Student: The target is the Bacillus flagellar protein FliT: MDRLNHLLQLTESLIKLTKTSIKNEREHQIEQMDKLLAERDVNIKHLKPPYSPEEIEKGRVLVQLDQQLRKQLEAFKMEIKKDIIQLKVTKQSTQKYVSPYEQQSMDGMFYDKRK

The starting nanobody is: QVQLVESGGGLVQPGGSLRLSCAASGFTFLIATMYWVRQAPGKGPEWLSHMKGFGGDTKYTDSVKGRFTISRDNAKNTLYLQMNSLKPDDTAVYYCVATTFSDPTNKYWGQGTQVTVSS

The two are predicted to dock like this:
């Protein structure tokens, strides 16, 4: 019945999931992250006033966990970016050269969320 | 689709006041962290203030503390910036920025509103 408890659980699961770096399971890890984020979005739409004092306190915890999740996702994104850059460095060391203009398109993996 | 639309900019004399508004849609506003950012001509963006969701913390950069006040109206999905004691150095495009729970790795920007402080 507590509308905040499920959101807290989803957010804690995302934090835990982003701490674990398993290279062989990265695609599955991303799929699980996307599923949990979507579930979080659905549940957040049910948050409407009024709130009990208990719910207000849980909402403040949820905001703190979301800040932590943001930090963990940035770190996870940086690890993926490092691996992509290292893969491109390996490919470039077996190729003769890379066009300077091509380099500008390399940094949009999680960054460019256009429609 | 996330949209942020700023308004309330304009020309004002030094020492004057303006109130900026940011109408938000396409996300759950109550829990989002909302920011005000400005960019003066030829300069990089300057993060001025933010307000965490659920009535959480507000913070200000030193250059605006005491003069600017961030607030929100969750019933109207609107973020505000009350700007008092305006100075020519406050001249910039002012942007509303949001982080959402559904996409915590991205920041969404409005198109901005021009504020010009001149005699």
């Amino acid at each position: 019945m507590d509308r905040l408890n499920h959101l807290l659980q989803l957010t804690e699961s995302l934090i835990k999931l982003t701490k674990t770096s398993i290279k062989n399971e990265r695609e599955h890890q991303i799929e699980q992250m996307d599923k949990l984020l979507a579930e979080r979005d659905v549940n957040i739409k049910h948050l409407k006033p009024p709130y009990s004092p208990e719910e207000i306190e849980k909402g403040r915890v949820l905001v703190q966990l979301d800040q932590q999740l943001r930090k963990q996702l940035e770190a996870f994104k940086m690890e993926i970016k490092k691996d992509i850059i290292q893969l491109k460095v390996t490919k470039q060391s077996t190729q003769k050269y890379v066009s300077p203009y091509e380099q500008q398109s390399m940094d949009g993996m999680f960054y460019d969320k256009r429609k | 689709q996330v949209q942020l639309v700023e308004s309330g900019g304009g020309l004002v004399q030094p020492g004057g006041s303006l109130r900026l508004s940011c109408a938000a849609s396409g996300f759950t506003f109550l829990i989002a962290t909302m920011y005000w950012v400005r960019q003066a001509p030829g300069k990089g963006p300057e993060w001025l203030s933010h307000m965490k969701g659920f009535g959480g913390d507000t913070k200000y950069t030193d250059s605006v503390k005491g003069r600017f006040t961030i607030s929100r109206d969750n019933a109207k999905n609107t973020l505000y910036l009350q700007m008092n004691s305006l100075k020519p150095d406050d001249t910039a495009v002012y942007y509303c920025v949001a982080t959402t729970f559904s996409d915590p790795t991205n920041k969404y920007w409005g198109q901005g509103t021009q504020v010009t402080v001149s005699s």

Tutor: Every structure and effect discussed here comes from a computed prediction of the interface, not from measurement.

Student: What does F to Q at position 101 of the binder do?

Tutor: It is predicted to be damaging. Neither version has a reliable placement on FliT, so no contact explains why swapping this CDR3 ring for a polar amide hurts. The starting sequence remains the working design, the one each variant is built on and compared with.

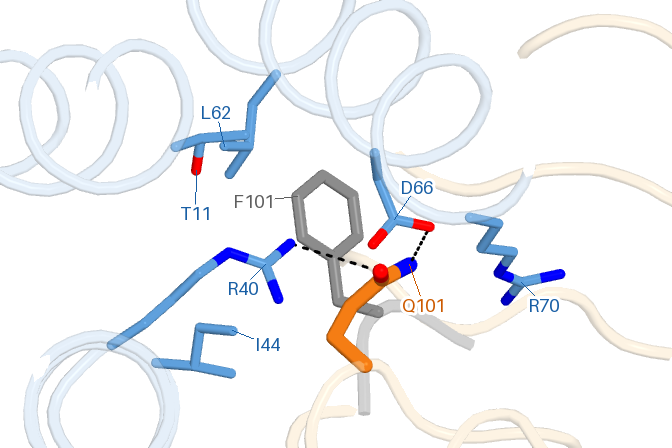
F to Q at position 101, with the old side chain gray, the new one orange, and target residues including R40, I44 and L62 blue. In every panel, a dashed line is a polar contact in that particular model; the description keeps to bonds found in a majority of the models.

Student: How about I to L at position 31 with G to E at position 53?

Tutor: The pair underperforms in silico and is dropped. It reshapes a hydrophobic CDR1 side chain and replaces a flexible CDR2 glycine with an acid. With the placement still uncertain, neither substitution can be singled out.

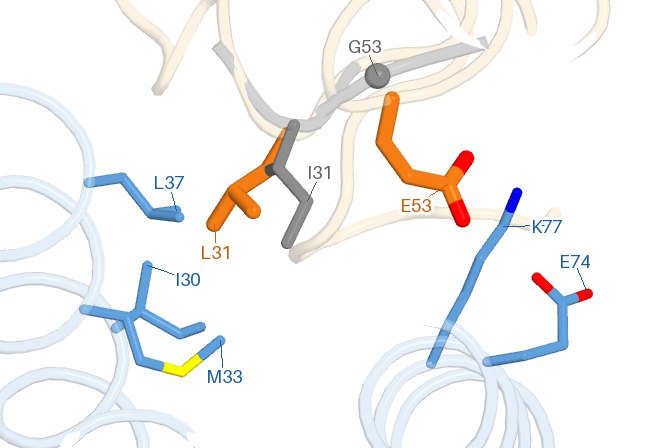
I to L at position 31 and G to E at position 53 near target M33, L37 and E74, with the old binder overlaid on the new pose.

Student: And G to D at position 55?

Tutor: It is predicted to be tolerated, with no real gain, so glycine stays. The model cannot say where this CDR2 residue meets the target in either form.

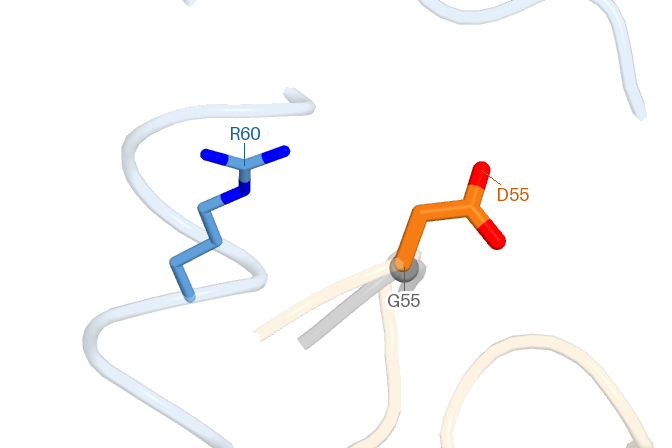
G to D at position 55, with target R60.

Student: What comes of P to D at position 104?

Tutor: Predicted binding is weaker, and proline is kept. Its ring restricts the backbone, so losing it may loosen CDR3, but there is no dependable pose to check that against.

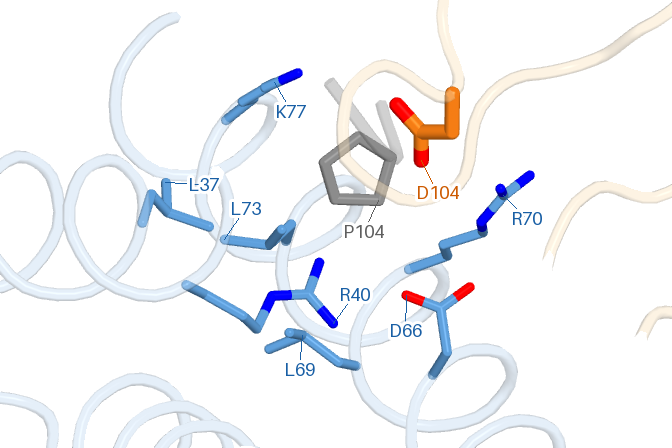
P to D at position 104, with target residues including L37, R70 and L73.

Student: What about S to P at position 102 with K to G at position 107?

Tutor: This variant underperforms in silico and is set aside. It stiffens one point in CDR3 while freeing another and removing a positive charge. The complex remains unresolved, as does the cause.

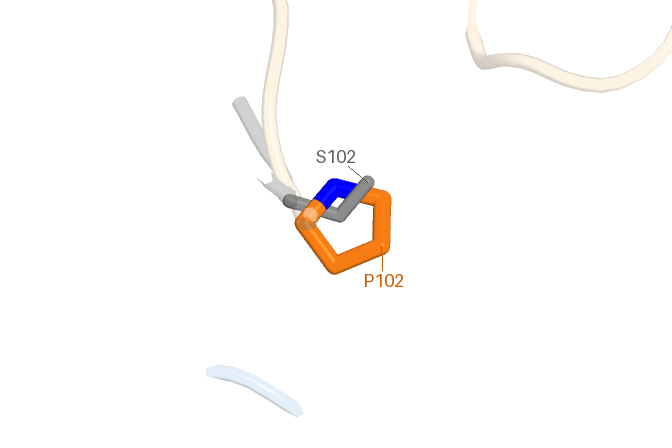
S to P at position 102, with the old binder overlaid on the new pose and no target residue near enough to draw.

Student: How does K to L at position 52 fare?

Tutor: It is predicted to be advantageous and enters the working design. The nanobody now takes a definite position, with L52 in CDR2 resting against target V63 and Q67. A hydrophobic leucine plausibly suits the valine's surface better than a charged lysine does.

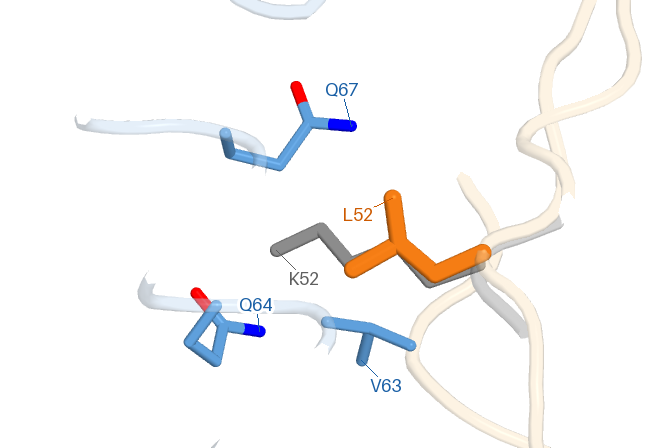
K to L at position 52, with target V63, Q64 and Q67.

Student: What happens with D to W at position 103?

Tutor: It outperforms the working design in silico and is carried forward. The CDR3 aspartate has no consistent partner, whereas tryptophan lies against target L37, R70, L73 and M109, probably covering nonpolar surface that a small acid cannot.

The binder also moves. Its F54 reaches target L4, and the backbones of its F101 and S102 hydrogen bond to target R70. In exchange, binder I31 leaves target L62, and binder T33 and S102 lose hydrogen bonds to target Q67 and D41, respectively.

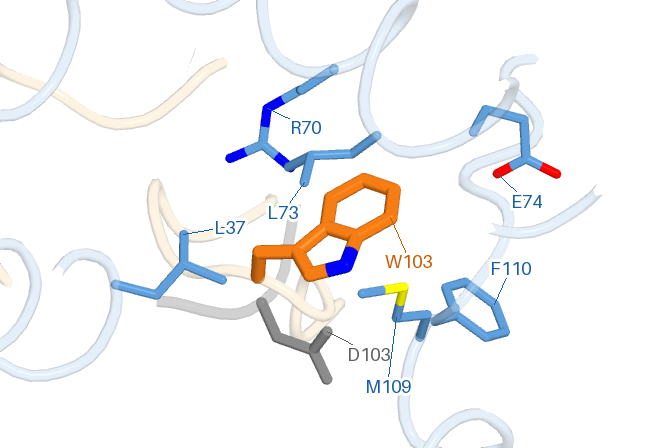
D to W at position 103, with target residues including L37, R70, L73 and M109.

Student: And G to D at position 55 on this background?

Tutor: Predicted binding is much stronger, so D55 is adopted. Glycine only grazes target R60, while aspartate hydrogen bonds to it through the backbone. The pose adjusts, bringing binder T28 onto target L47, binder F54 onto target L62, and the backbone of binder T100 into a hydrogen bond with target R70.

Aspartate may steady the loop or suit the nearby positive charge, though no salt bridge appears. The same substitution is neutral in the starting sequence, so its value seems to depend on the surrounding interface.

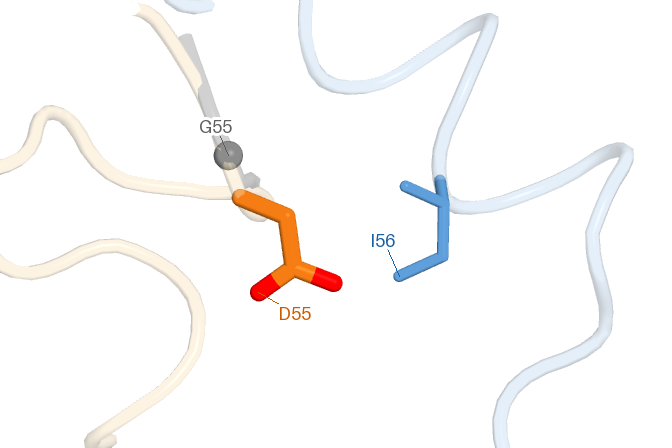
G to D at position 55, with target I56.

Student: What about G to D at position 56 with W to F at position 103?

Tutor: Together they are predicted to be severely damaging, and neither is kept. Beforehand, binder G56 brushes target R60 and binder W103 covers target L37, R70, L73 and E74. Afterwards, the binder has no trustworthy placement. The smaller ring, the lost glycine or both could be responsible.

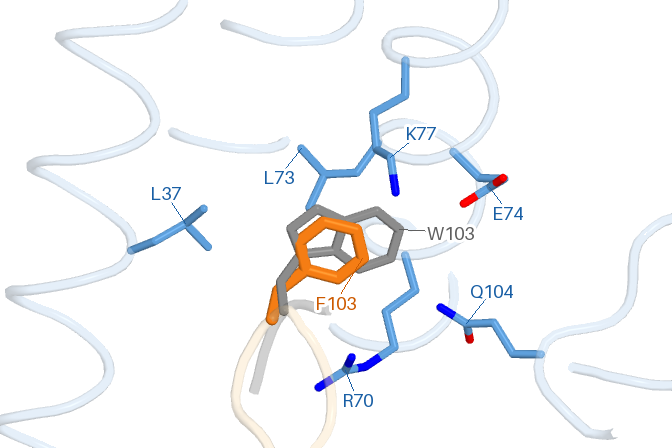
W to F at position 103, with target residues including L37, R70, L73 and E74.

Student: What does T to H at position 100 do?

Tutor: It underperforms badly in silico, so threonine stays. Both residues make the same backbone hydrogen bond to target R70, so the contacts do not explain the loss. Perhaps the bulkier ring fits CDR3 poorly.

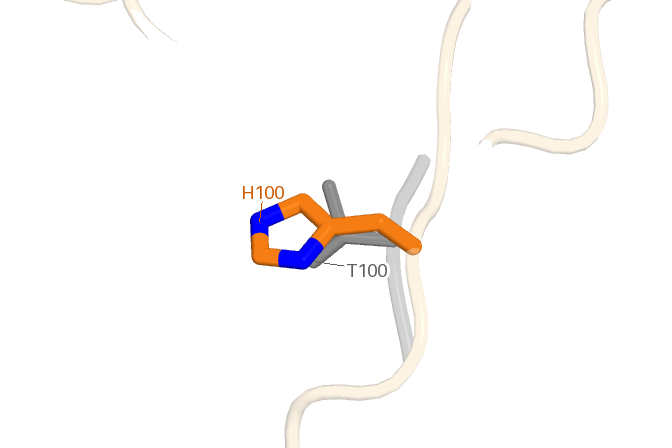
T to H at position 100, with no target residue near enough to draw.

Student: How about D to R at position 55 with G to I at position 56?

Tutor: Predicted binding is far weaker, and the pair is rejected. These positions sit by target R60 in the working design, but the variant has no well-defined pose. Arginine might repel R60, and isoleucine might strain a turn that needs glycine, but the two effects cannot be separated.

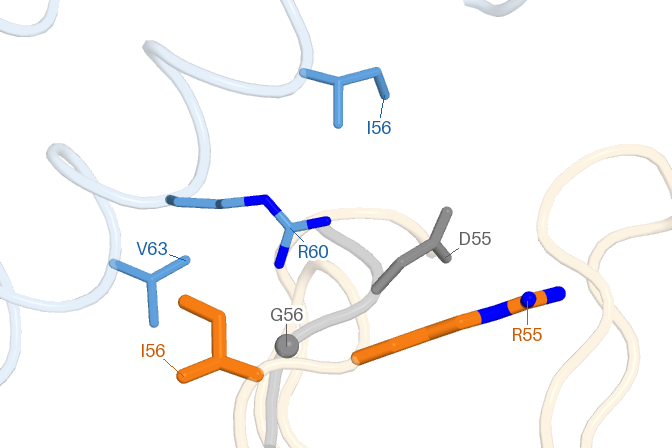
D to R at position 55 and G to I at position 56, with target I56, R60 and V63.

Student: And W to H at position 103?

Tutor: That is predicted to be highly damaging, so tryptophan remains. Histidine gives up target L37, R70, L73 and E74 and touches Y111 instead. As the binder repositions, its T28 loses target I44 and L47. New contacts from binder T33 and L52 to target Q67, and from binder T99 to target R70, do not compensate. The smaller, more polar ring seems unable to hold the leucine patch.

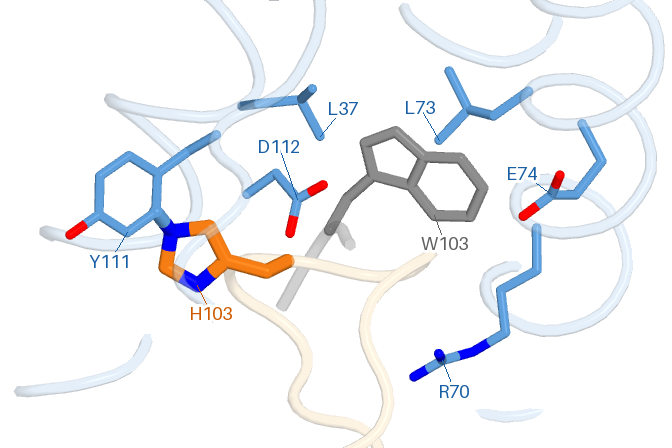
W to H at position 103, with target residues including L37, L73 and Y111.

Student: What comes of L to I at position 30 with D to E at position 57?

Tutor: The variant outperforms the working design in silico, and both substitutions are carried forward. In CDR1, leucine touches target Y51, while isoleucine reaches both Y51 and L47. Neither acid at position 57 has a lasting target contact. Meanwhile, binder F54 trades target L62 and V63 for R60, and binder T100 loses its backbone bond to target R70. Isoleucine's added packing is a plausible cause, but it is never tested alone.

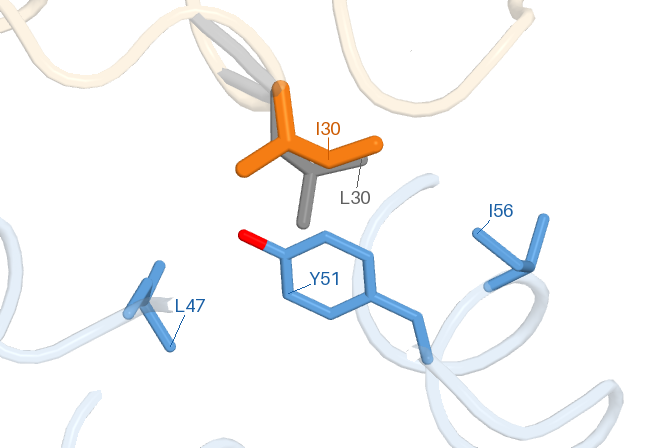
L to I at position 30, with target L47, Y51 and I56.

Student: How does G to K at position 53 fare?

Tutor: Predicted binding is weaker, so glycine is retained. Lysine leans on target V63, which glycine hardly reaches, but its neighbors rearrange. Binder L52 loses V63, binder F54 exchanges packing on target R60 for V63, and binder I30 moves from target L47 to I56. A long side chain here may disrupt more useful packing than it adds.

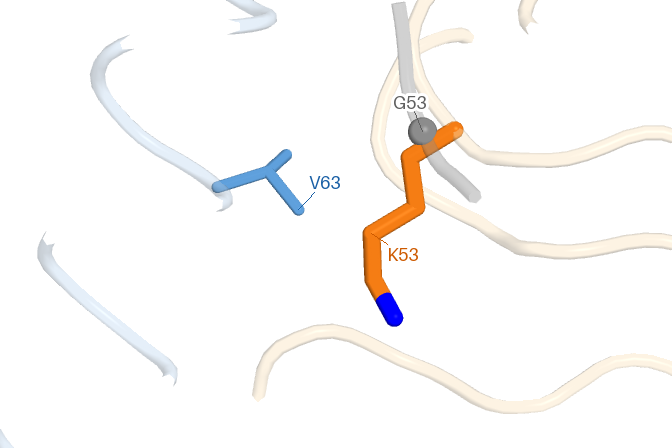
G to K at position 53, with target V63.

Student: What about F to L at position 101?

Tutor: It is predicted to be tolerated but brings no advantage, so F101 stays. Leucine preserves the backbone bonds to target R40 and R70 and the packing against I44, L62 and D66. Packing against R40 and V63 goes, as does binder I30's contact with target L47. A smaller hydrophobic side chain apparently covers what matters here.

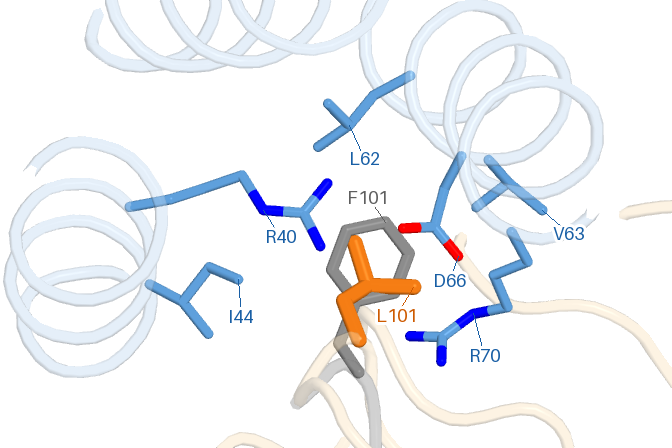
F to L at position 101, with target residues including R40, I44, L62 and D66.

Student: And T to S at position 105?

Tutor: Predicted binding is essentially unchanged, and the working design keeps threonine. Both CDR3 residues hydrogen bond to target R70, suggesting that threonine's extra methyl contributes little.

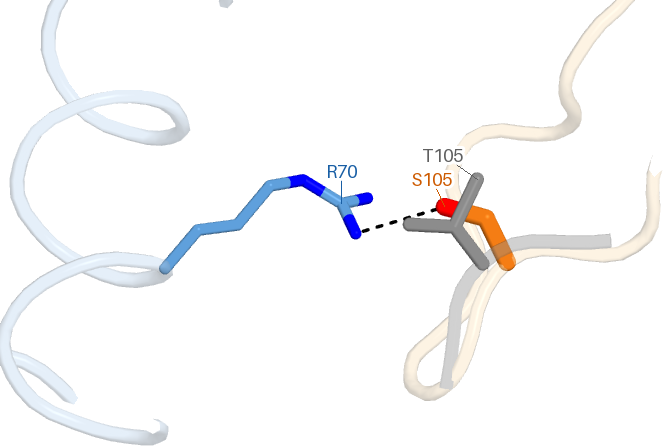
T to S at position 105, with target R70.

Student: What happens with F to S at position 54?

Tutor: It underperforms by a wide margin in silico and is discarded. Phenylalanine nestles among target L4, I56, G59 and R60, with a backbone hydrogen bond to R60. Serine merely skims I56, and binder I30 also loses target L47. A small polar group probably leaves this largely nonpolar site unfilled.

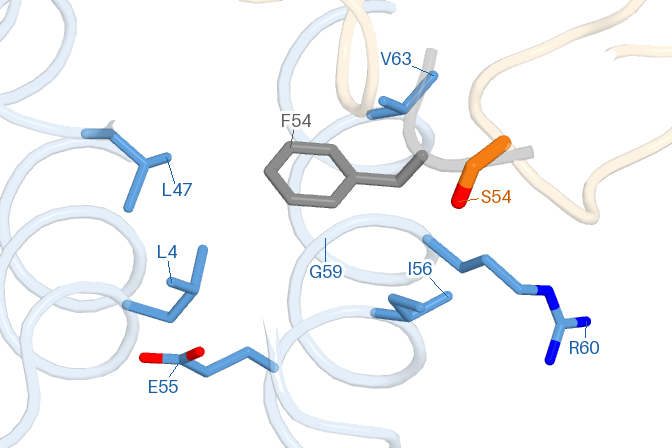
F to S at position 54, with target residues including L4, I56, G59 and R60.

Student: What does T to Y at position 105 do?

Tutor: It is predicted to be tolerated, without a gain, and is not adopted. Tyrosine replaces the hydrogen bond to target R70 with bonds to R40 and D66, and lies against D66 and R70. Binder S102 gains a bond to target D41, and binder W103 reaches target K77. However, target R70 loses its backbone bonds from binder F101 and S102 and its packing with W103. The gains and losses appear to cancel.

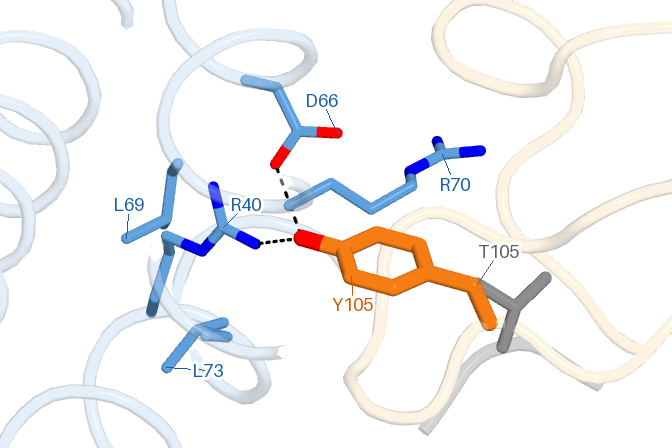
T to Y at position 105, with target residues including R40, D66 and R70.

Student: How about F to W at position 54?

Tutor: Predicted binding is weaker, so phenylalanine stays. Tryptophan keeps the same partners and adds target Y51, but the binder shifts and its I30 loses target L47. The larger ring may fit only at the expense of neighboring packing, though it costs less than serine does.

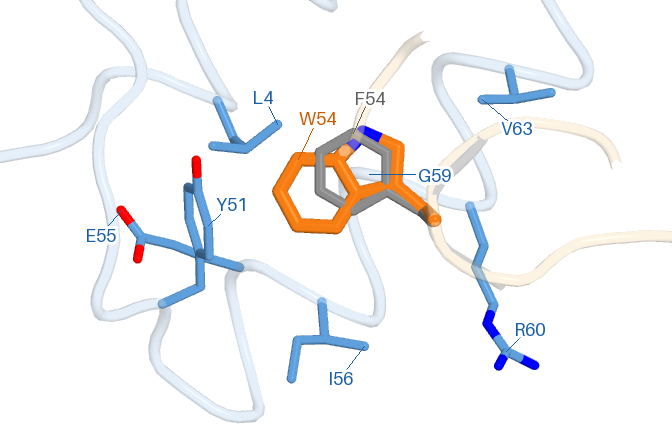
F to W at position 54 near target L4, Y51, I56 and R60, with the old binder overlaid on the new pose.

Student: Which design is best overall?

Tutor: It combines L to I at position 30, K to L at position 52, G to D at position 55, D to E at position 57 and D to W at position 103. Its interface is modelled with confidence, and its predicted binding is far stronger than that of the starting nanobody.

Its sequence is: QVQLVESGGGLVQPGGSLRLSCAASGFTFIIATMYWVRQAPGKGPEWLSHMLGFDGETKYTDSVKGRFTISRDNAKNTLYLQMNSLKPDDTAVYYCVATTFSWPTNKYWGQGTQVTVSS

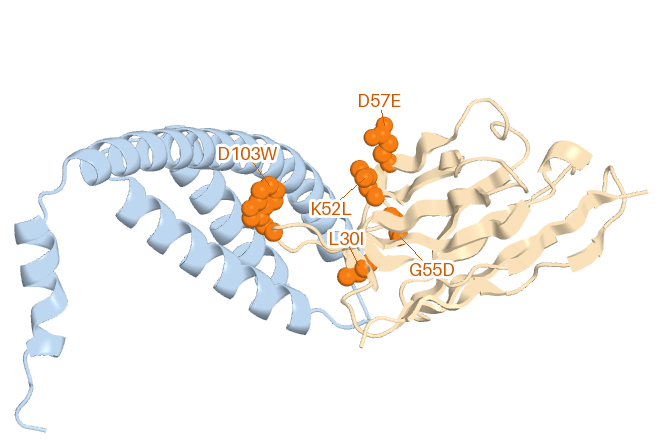
The whole final complex, with the target pale blue, the binder pale orange, and side chains that differ from the start as orange spheres.

Student: So what does FliT want from a binder?

Tutor: The predictions favor well-fitted hydrophobic side chains against its helices. That means tryptophan at binder position 103 over target L37 and L73, phenylalanine at 54 against target L4, I56 and G59, and leucine at 52 on target V63. Binder position 101 accepts phenylalanine or leucine against target I44 and L62. In CDR1, T28, I30 and I31 together cover target I44, L47 and Y51.

They also favor hydrogen bonds from the binder's backbone to the target's arginines: D55 to R60, F101 to R40 and R70, and S102 to R70. Aspartate is preferred to glycine at binder position 55 once L52 and W103 are present, while 105 accepts threonine, serine or tyrosine.

On the binder, the predictions argue against histidine at 100 or 103, serine or tryptophan at 54, and lysine at 53. Glutamine at 101 and aspartate at 104 are disfavored in the starting sequence, and replacing G56 is suspect, though only from paired substitutions. An added contact is not enough to improve predicted binding when it displaces ones that already fit.